The binder covers a largely helical face of the Spo0A C-terminal domain-containing protein from Evtepia sp., together with a neighboring loop and the tail of the domain. The surface mixes aromatic and aliphatic side chains with scattered charges and exposed backbone.

Target sequence: MGDRAEQMLRQWGVPPNYVGYAYLLDAADLFRQGVAPSPQLFETIAQRHGKRGFQVRKGMANVAKYLRTTAMGQAWRREQGRLLSHWDVIFLLWGAVGKGQP

Starting antibody Fv: VH: EVKLLESGGGLVQPGGSQKLSCAASGFFFLLYSMSWVRQAPGKGLEWIGEINPVDGLTNYTPSLKDKFIISRDNAKNTLYLQMSKVRSEDTALYYCAREYINFLYYWGQGTTLTVSS VL: DIVMTQAAFSNPVTLGTSASISCRSSKSVMNKNGINFLYWYLQKPGQSPQLLIYQDFPQLSGVPDRFSSSGSGTDFTLRISRVEAEDVGVYYCAQGLQYPYTFGGGTKLEIK

Backbone model:
Amino acid sequence: MGDRAEQMLRQWGVPPNYVGYAYLLDAADLFRQGVAPSPQLFETIAQRHGKRGFQVRKGMANVAKYLRTTAMGQAWRREQGRLLSHWDVIFLLWGAVGKGQP
Amino acid sequence: EVKLLESGGGLVQPGGSQKLSCAASGFFFLLYSMSWVRQAPGKGLEWIGEINPVDGLTNYTPSLKDKFIISRDNAKNTLYLQMSKVRSEDTALYYCAREYINFLYYWGQGTTLTVSS
Amino acid sequence: DIVMTQAAFSNPVTLGTSASISCRSSKSVMNKNGINFLYWYLQKPGQSPQLLIYQDFPQLSGVPDRFSSSGSGTDFTLRISRVEAEDVGVYYCAQGLQYPYTFGGGTKLEIK
Repeated sequence: MGDRAEQMLRQWGVPPNYVGYAYLLDAADLFRQGVAPSPQLFETIAQRHGKRGFQVRKGMANVAKYLRTTAMGQAWRREQGRLLSHWDVIFLLWGAVGKGQP
Repeated sequence: EVKLLESGGGLVQPGGSQKLSCAASGFFFLLYSMSWVRQAPGKGLEWIGEINPVDGLTNYTPSLKDKFIISRDNAKNTLYLQMSKVRSEDTALYYCAREYINFLYYWGQGTTLTVSS
Repeated sequence: DIVMTQAAFSNPVTLGTSASISCRSSKSVMNKNGINFLYWYLQKPGQSPQLLIYQDFPQLSGVPDRFSSSGSGTDFTLRISRVEAEDVGVYYCAQGLQYPYTFGGGTKLEIK
């Protein structure tokens, strides 16, 4: 389960050296515990890192901005008619790991 | 435009085998789990199983687990359903579907398998 | 397995009026954080099924606001206000909380 989230982020092209990479892995852990995406997510993750919620959100937004240059982000734009956002990344991750399974 | 096109259906004798394909286009295949769902004539929908885009982990309806094998080829953007030991009860329209947060957002038009002697 | 139960038919409805379709699950489809993994699909005549609504996150579905889903745990209702001719078809509820994912038997909506 933890390996799946990391493999997924790498397959999407998320650079491991972005701070948002670690924030997305923390989000995946919360999603596996049954937490759904919400604005509170940023503050919850921020507590782990000695940060504020807006810094977590910015870190994830920088990941989304980078992904816009990749095959994933370009395909997203073609399909959805809009640029990939950090919320799109969050919901895609939730859909991949946040199933109600043990 | 998202497209899912199933193929490989047709007439099969009881006890036989068949492999269905689903060609996907218009989206980043690696983002999504994919499912197979079937619909027997005049009946409702039955989820067959799914396959993860990254590690290839599958989950099946337990009664179908020994008969059906789901696989995917990410390089070819193609989903497969290998069926073995088919019976008349397996006669159905077989759909592939793209998952998003445990729901099946896009469906193909389906391919019909008919099992008769 | 979580069994999803629906009546096979709704009463035929007059265009422009409201319809309700019920769905009951044999076990709760809510996770421990209060999220219901409850979905509705529509299969129009001669077409493939399509997602209609994810109850707890309807914004992810893109459905017109005249469709809504309510209920929690085991009892759910799809409500269709201002029914249109294009709403004809079979409505399936489904759960995605536990494997295997399961569908209800479908409820046929007809226009009078």

Every structure here is predicted, and every judgment of binding is computed from those structures rather than measured. Numbering runs sequentially along each chain. Each mutant is made from, and compared with, the template, meaning the best design so far.

At the outset, heavy-chain CDR-H1 lies against target W12, M72 and L92, and CDR-H3 against target F91, L92 and W94. Heavy-chain D55 and R98 form salt bridges with target R4 and E79, respectively. The light chain meets the target's G34–A36 loop and shares F91 and W94.

The first mutant is heavy-chain L57A + N102F + light-chain Y99N. The original leucine grazes target R4, the asparagine rests against K99, and the tyrosine against Q101. The binder is predicted to be tighter, and it becomes the template. Heavy-chain F102 spreads across target W94, G95, G98 and K99, and light-chain L97 gains a backbone hydrogen bond with target G100, although the Q101 contact goes. Glycines leave room for a flat ring to approach the backbone, so the phenylalanine is a plausible, though not isolated, source of the gain.

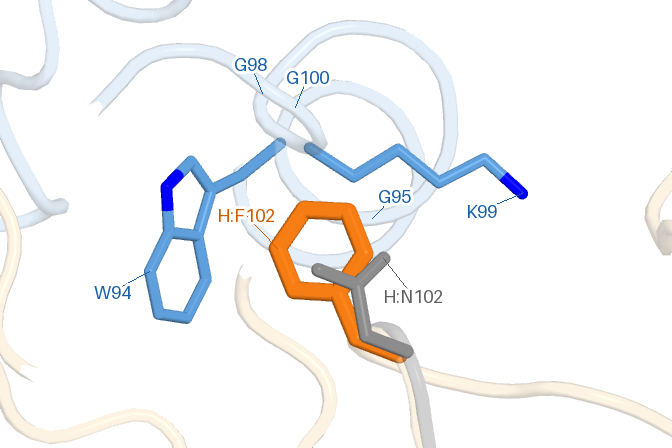
Heavy-chain N102F beside target W94, G95, G98 and K99, with the old side chain gray, the new one orange and target residues blue. Each close-up shows one of several predicted models, with close polar atoms joined by dashes; the text goes by what most predictions agree on, which may be fewer bonds.

Heavy-chain I101M + light-chain K32R replaces an isoleucine touching target F91 and W94 and a lysine hydrogen-bonded to the backbone of target Q33. With these installed, the binder is expected to be inferior. Methionine reaches the same two rings, but arginine only brushes Q33. The lost bond may be the cost, as may methionine's greater flexibility.

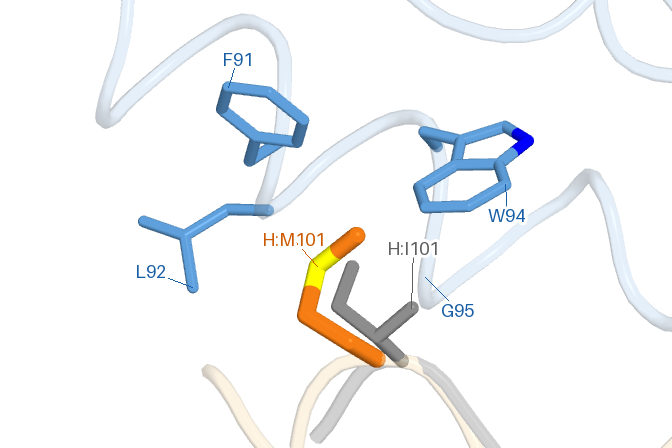
Heavy-chain I101M near target F91 and W94.

In heavy-chain L31N + P53G + light-chain N31Y, the outgoing leucine contacts target W12, M72 and L92, the proline skims Q11, and the asparagine bonds to the G34 backbone. The computed verdict is reduced binding. The antibody adopts a different pose, with heavy-chain N31 at target R57 and light-chain Y31 against target W76 and L92. Removing a hydrophobic anchor may allow the shift.

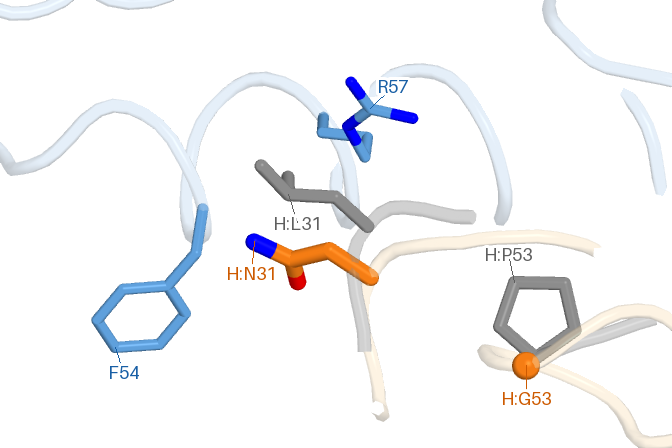
Heavy-chain L31N + P53G with target F54 and R57, the old binder laid onto the new pose.

Heavy-chain S33D + Y106V + light-chain F37I alters a serine and a tyrosine that lightly touch target K99 and E79, respectively, and a phenylalanine lying against W94. The combination is predicted to disfavor complex formation. The aspartate forms a salt bridge with K99, but neither of the other new residues holds a contact, and light-chain Y54 also leaves W94. The ion pair apparently cannot repay the thinner cover over the tryptophan.

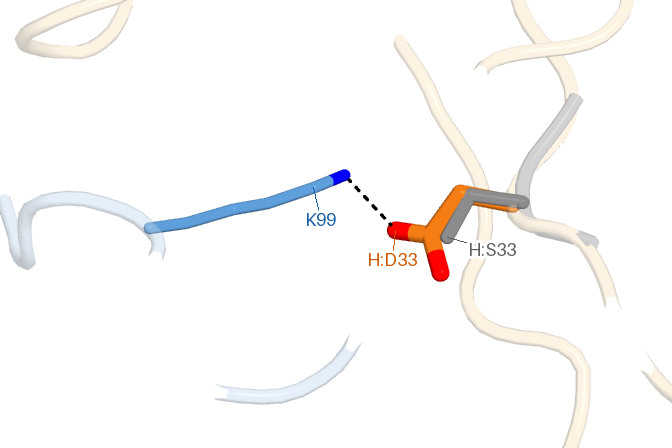
Heavy-chain S33D beside target K99.

Heavy-chain N52Y + light-chain N33A + L60A changes residues that respectively meet target R4, hydrogen-bond to the Q33 and G34 backbone, and touch F91. In the model, this mutant seems to bind less strongly than the template. Tyrosine keeps the R4 contact, but the alanines give up the hydrogen bonds and F91, and light-chain Y54 and F57 lose contacts too. The light chain's hold probably slackens as a whole.

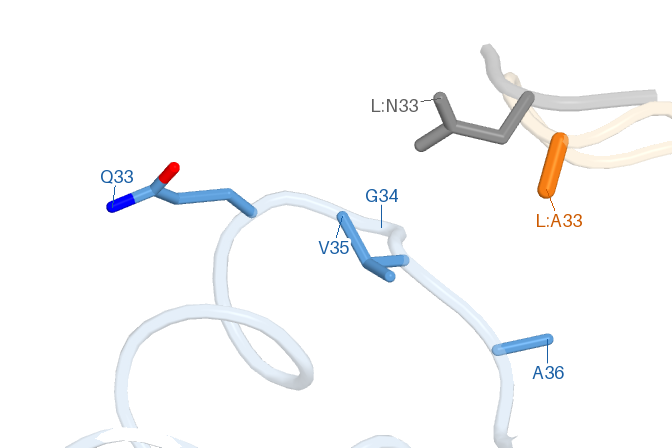
Light-chain N33A beside the target's Q33–A36 segment.

Heavy-chain L30Y + F102R + light-chain Y101N replaces a leucine at the edge of target Q11 and W12, the ring spanning W94 to K99, and a tyrosine just reaching K99. Compared with the template, it produces much looser predicted binding. No reliable arrangement of the complex emerges, so new contacts cannot be read. Exchanging a well-seated ring for a positive charge beside a target lysine is a reasonable suspect.

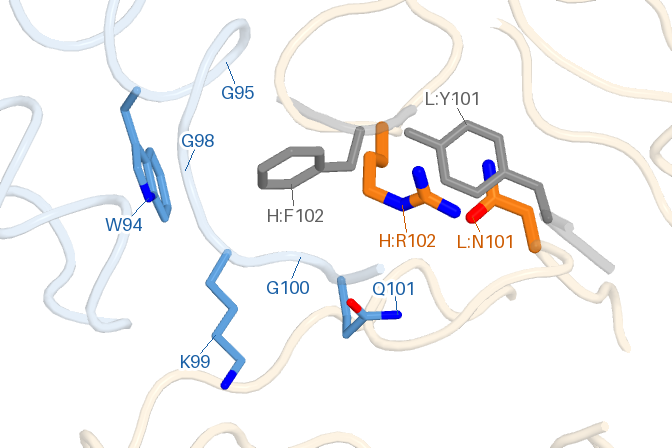
Heavy-chain F102R + light-chain Y101N with target W94, G95 and G98–Q101.

Heavy-chain S33P + F103A removes the serine near target K99 and a phenylalanine with no lasting target contact. The binder is computed to be tighter, and both substitutions enter the template. Proline merely grazes target G95, and alanine touches no target residue steadily. Around them, heavy-chain N52 bonds to the target A96 backbone, while target K99 trades its salt bridge with heavy-chain E50 for contact with light-chain F37 and a hydrogen bond to the light-chain G96 backbone. Light-chain N33 and Y54 each lose a contact. The benefit is probably indirect, through a reshaping of the binder's loops.

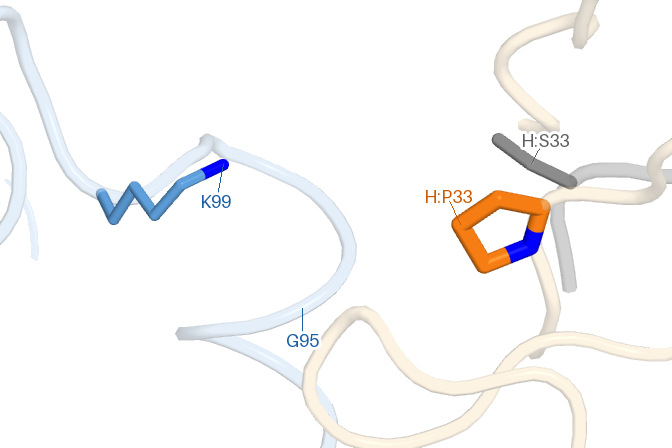
Heavy-chain S33P near target G95 and K99.

Heavy-chain Y100Q + I101L + Y106N changes the tyrosine on target F91 and L92, the isoleucine on F91 and W94, and the tyrosine bordering E79. With these in place, the binder is expected to be far inferior. Leucine preserves both contacts, but neither amide engages the target, and light-chain L60 slips off F91. The likeliest cause is the loss of a broad ring at heavy-chain position 100 from a nonpolar surface.

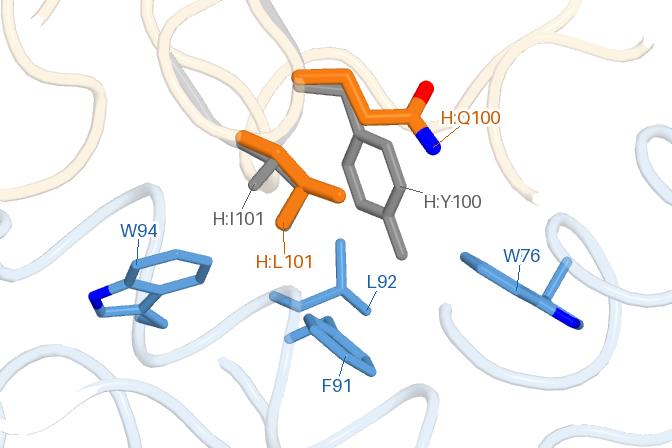
Heavy-chain Y100Q + I101L among target W76, F91, L92 and W94.

Heavy-chain L31P + light-chain Y101W exchanges the leucine bridging target W12, M72 and L92 and a tyrosine that now hydrogen-bonds to target K99. The predicted verdict is greatly reduced binding. Proline retains W12 and L92 but misses M72, tryptophan finds no stable partner, and light-chain I35 leaves target A36. Both the shorter side chain and the missing hydroxyl could contribute.

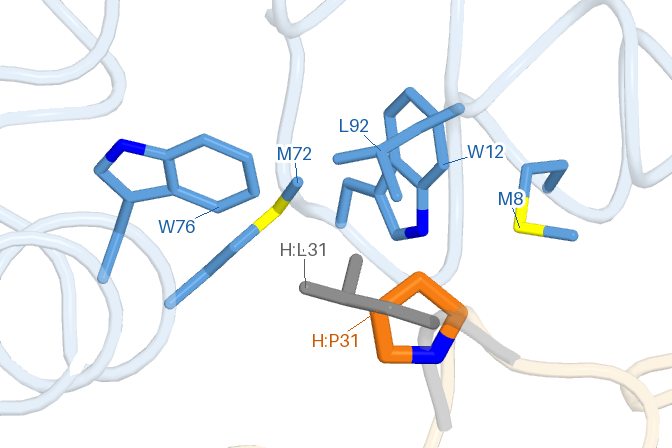
Heavy-chain L31P among target W12, M72 and L92.

Heavy-chain F28L + F102N + light-chain N33S removes one ring from target A71, M72 and A75 and another from W94, G95, G98 and K99, plus an asparagine now only skirting the Q33–V35 segment. The set is predicted to disfavor complex formation strongly. Leucine loses A71, serine stays peripheral, and the restored heavy-chain N102 keeps only K99, with a hydrogen bond. That lysine gains salt bridges to heavy-chain E50 and E99 but leaves light-chain F37 and G96. Again, ion pairs appear a poor exchange for aromatic contact.

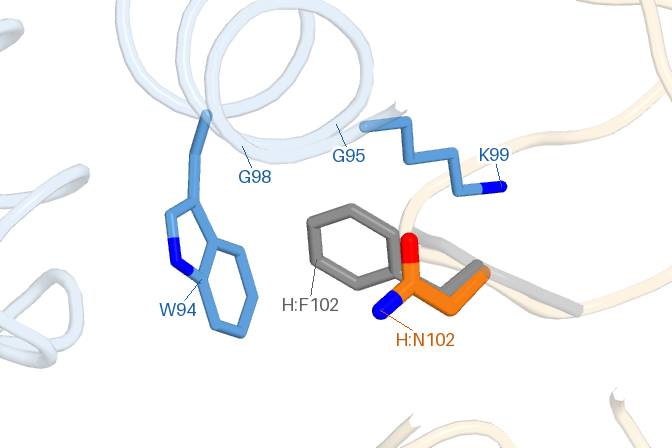
Heavy-chain F102N beside target W94, G95, G98 and K99.

Heavy-chain D55Y + Y100D + light-chain N33D alters the aspartate paired with target R4, the tyrosine over F91 and L92, and the same loop-skirting asparagine. The mutant seems, by prediction, to bind far less strongly, and its placement on the target is unresolved. Breaking a salt bridge while directing a carboxylate at a hydrophobic patch could explain this, but the effects cannot be separated.

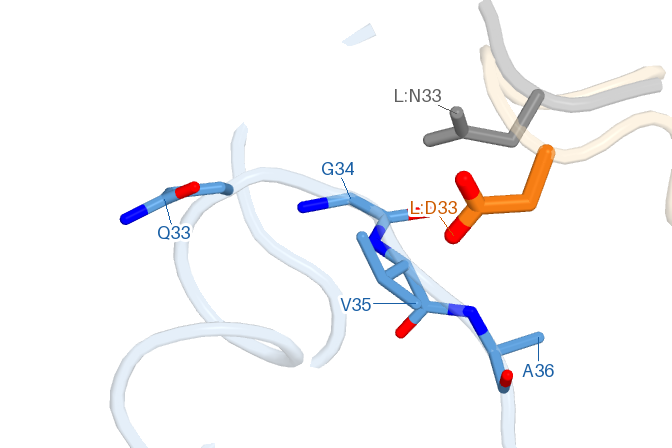
Light-chain N33D with target Q33–A36, the mutant laid onto the earlier design's pose.

Heavy-chain L31W + V54L + light-chain L97Y enlarges three residues. The first contacts target W12, M72 and L92, the second R4, Q7, M8 and Q11, and the third K99 and P102. Relative to the template, this produces much looser modelled binding. Tryptophan adds target W76 and tyrosine keeps its predecessor's contacts, but the new leucine loses R4, Q7 and a backbone hydrogen bond to Q11. Contacts with target A71, Q33 and F91 also lapse, suggesting that the extra bulk unseats neighboring loops.

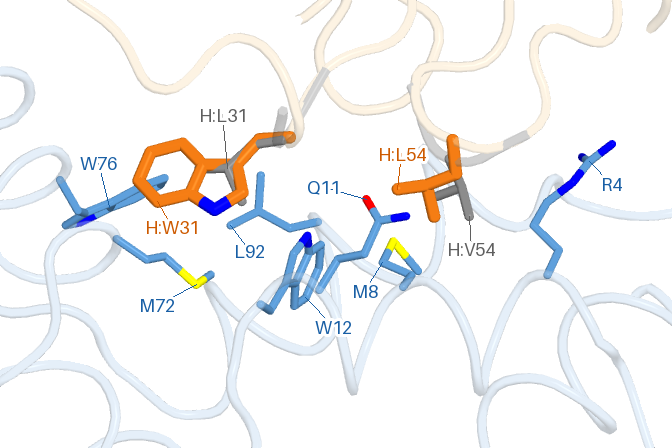
Heavy-chain L31W + V54L with target M8, Q11, W12, M72, W76 and L92.

Heavy-chain Y32N + F102Y changes a tyrosine resting on target L92 and the phenylalanine spanning W94 to K99. The binder is predicted to be much looser, and the model cannot place it with any certainty. The added hydroxyl may not fit against the glycines, or L92 may need its aromatic partner.

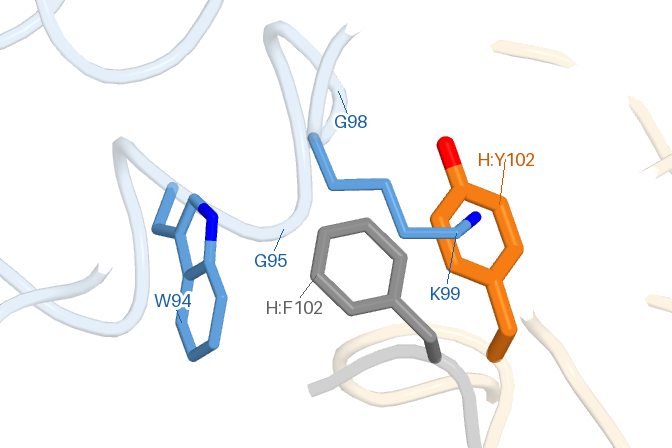
Heavy-chain F102Y with target W94, G95, G98 and K99, the mutant laid onto the earlier design's pose.

Heavy-chain P53L + Y106F involves two marginal contacts, the proline's with target Q11 and A96 and the tyrosine's with E79. Carrying this pair, the binder is expected to be far inferior. Leucine meets target M8 and A96, phenylalanine makes no steady contact, and the interface loses one contact each at target Q7 and P102. These modest changes do not explain so large a drop, though proline may help shape CDR-H2.

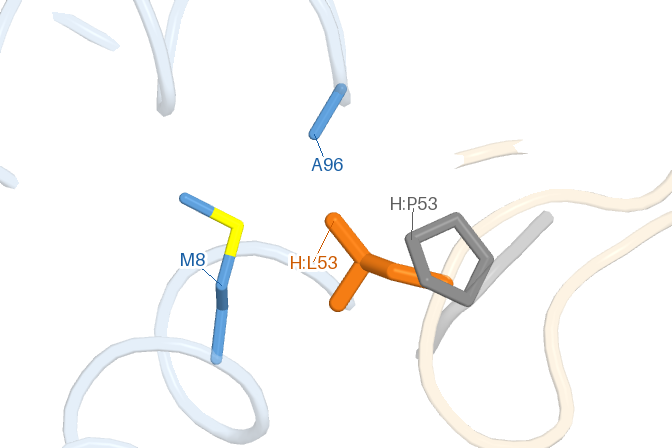
Heavy-chain P53L near target M8 and A96.

Heavy-chain Y100I + F102P + light-chain I35N replaces the rings on target F91 and L92 and on W94 to K99, along with an isoleucine against A36. The computed verdict is sharply reduced binding. Asparagine holds A36, but the new isoleucine disengages and proline only brushes K99. Contacts with target E79 and A71 fade as well. Nonpolar character alone seems insufficient without the reach of the rings.

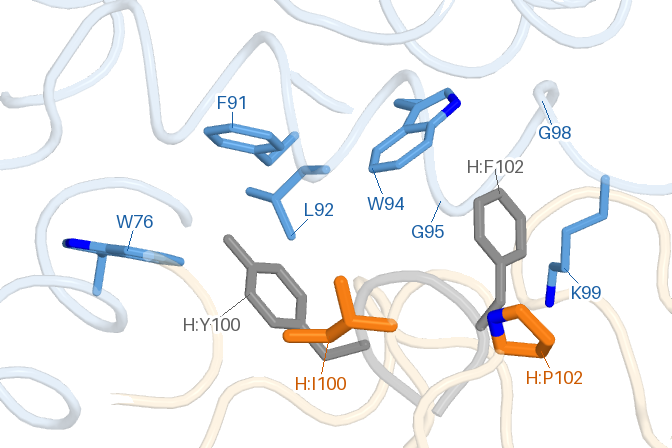
Heavy-chain Y100I + F102P with target F91, L92, W94, G95, G98 and K99.

Heavy-chain L30S + light-chain N31A + F57Y changes the leucine fringing target Q11 and W12, the asparagine bonded to the G34 backbone, and a phenylalanine against F91 and W94. The combination is predicted to favor complex formation and is carried forward. Tyrosine keeps both aromatic partners and adds a hydrogen bond to the target P37 backbone. Serine and alanine touch little, and light-chain L97 leaves target P102, but light-chain K32 now bonds backbone to backbone with target G34 and light-chain N33 settles against target V35. The new hydroxyl and a closer fit of CDR-L1 may both help.

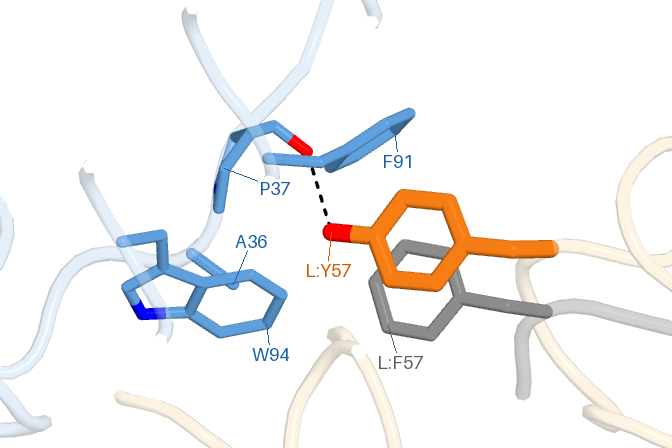
Light-chain F57Y with target A36, P37, F91 and W94.

This mutant is the best overall, with a confidently modelled interface and far better predicted binding than the starting antibody. It carries heavy-chain L30S + S33P + L57A + N102F + F103A and light-chain N31A + F57Y + Y99N.

Final sequence: VH: EVKLLESGGGLVQPGGSQKLSCAASGFFFSLYPMSWVRQAPGKGLEWIGEINPVDGATNYTPSLKDKFIISRDNAKNTLYLQMSKVRSEDTALYYCAREYIFALYYWGQGTTLTVSS VL: DIVMTQAAFSNPVTLGTSASISCRSSKSVMAKNGINFLYWYLQKPGQSPQLLIYQDYPQLSGVPDRFSSSGSGTDFTLRISRVEAEDVGVYYCAQGLQNPYTFGGGTKLEIK

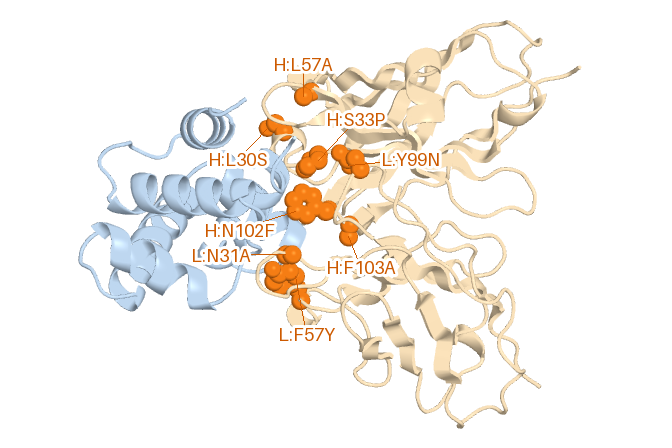
The final complex, with the target pale blue, the binder pale orange and side chains that differ from the start as orange spheres.

Because the substitutions come in groups, the preferences at single positions remain inferences. The predictions favor a fitted hydrophobic center: heavy-chain F102 over target W94, G95 and G98, heavy-chain Y100 and Y32 on target L92, and heavy-chain I101 against target F91 and W94. Beside it, they favor a medium-sized aliphatic residue, heavy-chain L31, among target W12, M72 and L92, and a ring, heavy-chain F28, over target A71 and A75.

At the rim, the favored design retains the salt bridges from heavy-chain D55 and R98 to target R4 and E79. It hydrogen-bonds to the target's Q33–P37 backbone through light-chain K32, N33 and Y57, and holds target K99 with light-chain F37, G96 and Y101. Small residues are tolerated at heavy-chain positions 30, 57 and 103. The predictions argue against shrinking or charging the central rings, adding bulk at heavy-chain positions 31, 53 and 54, and buying salt bridges to target K99 at the expense of nonpolar contact.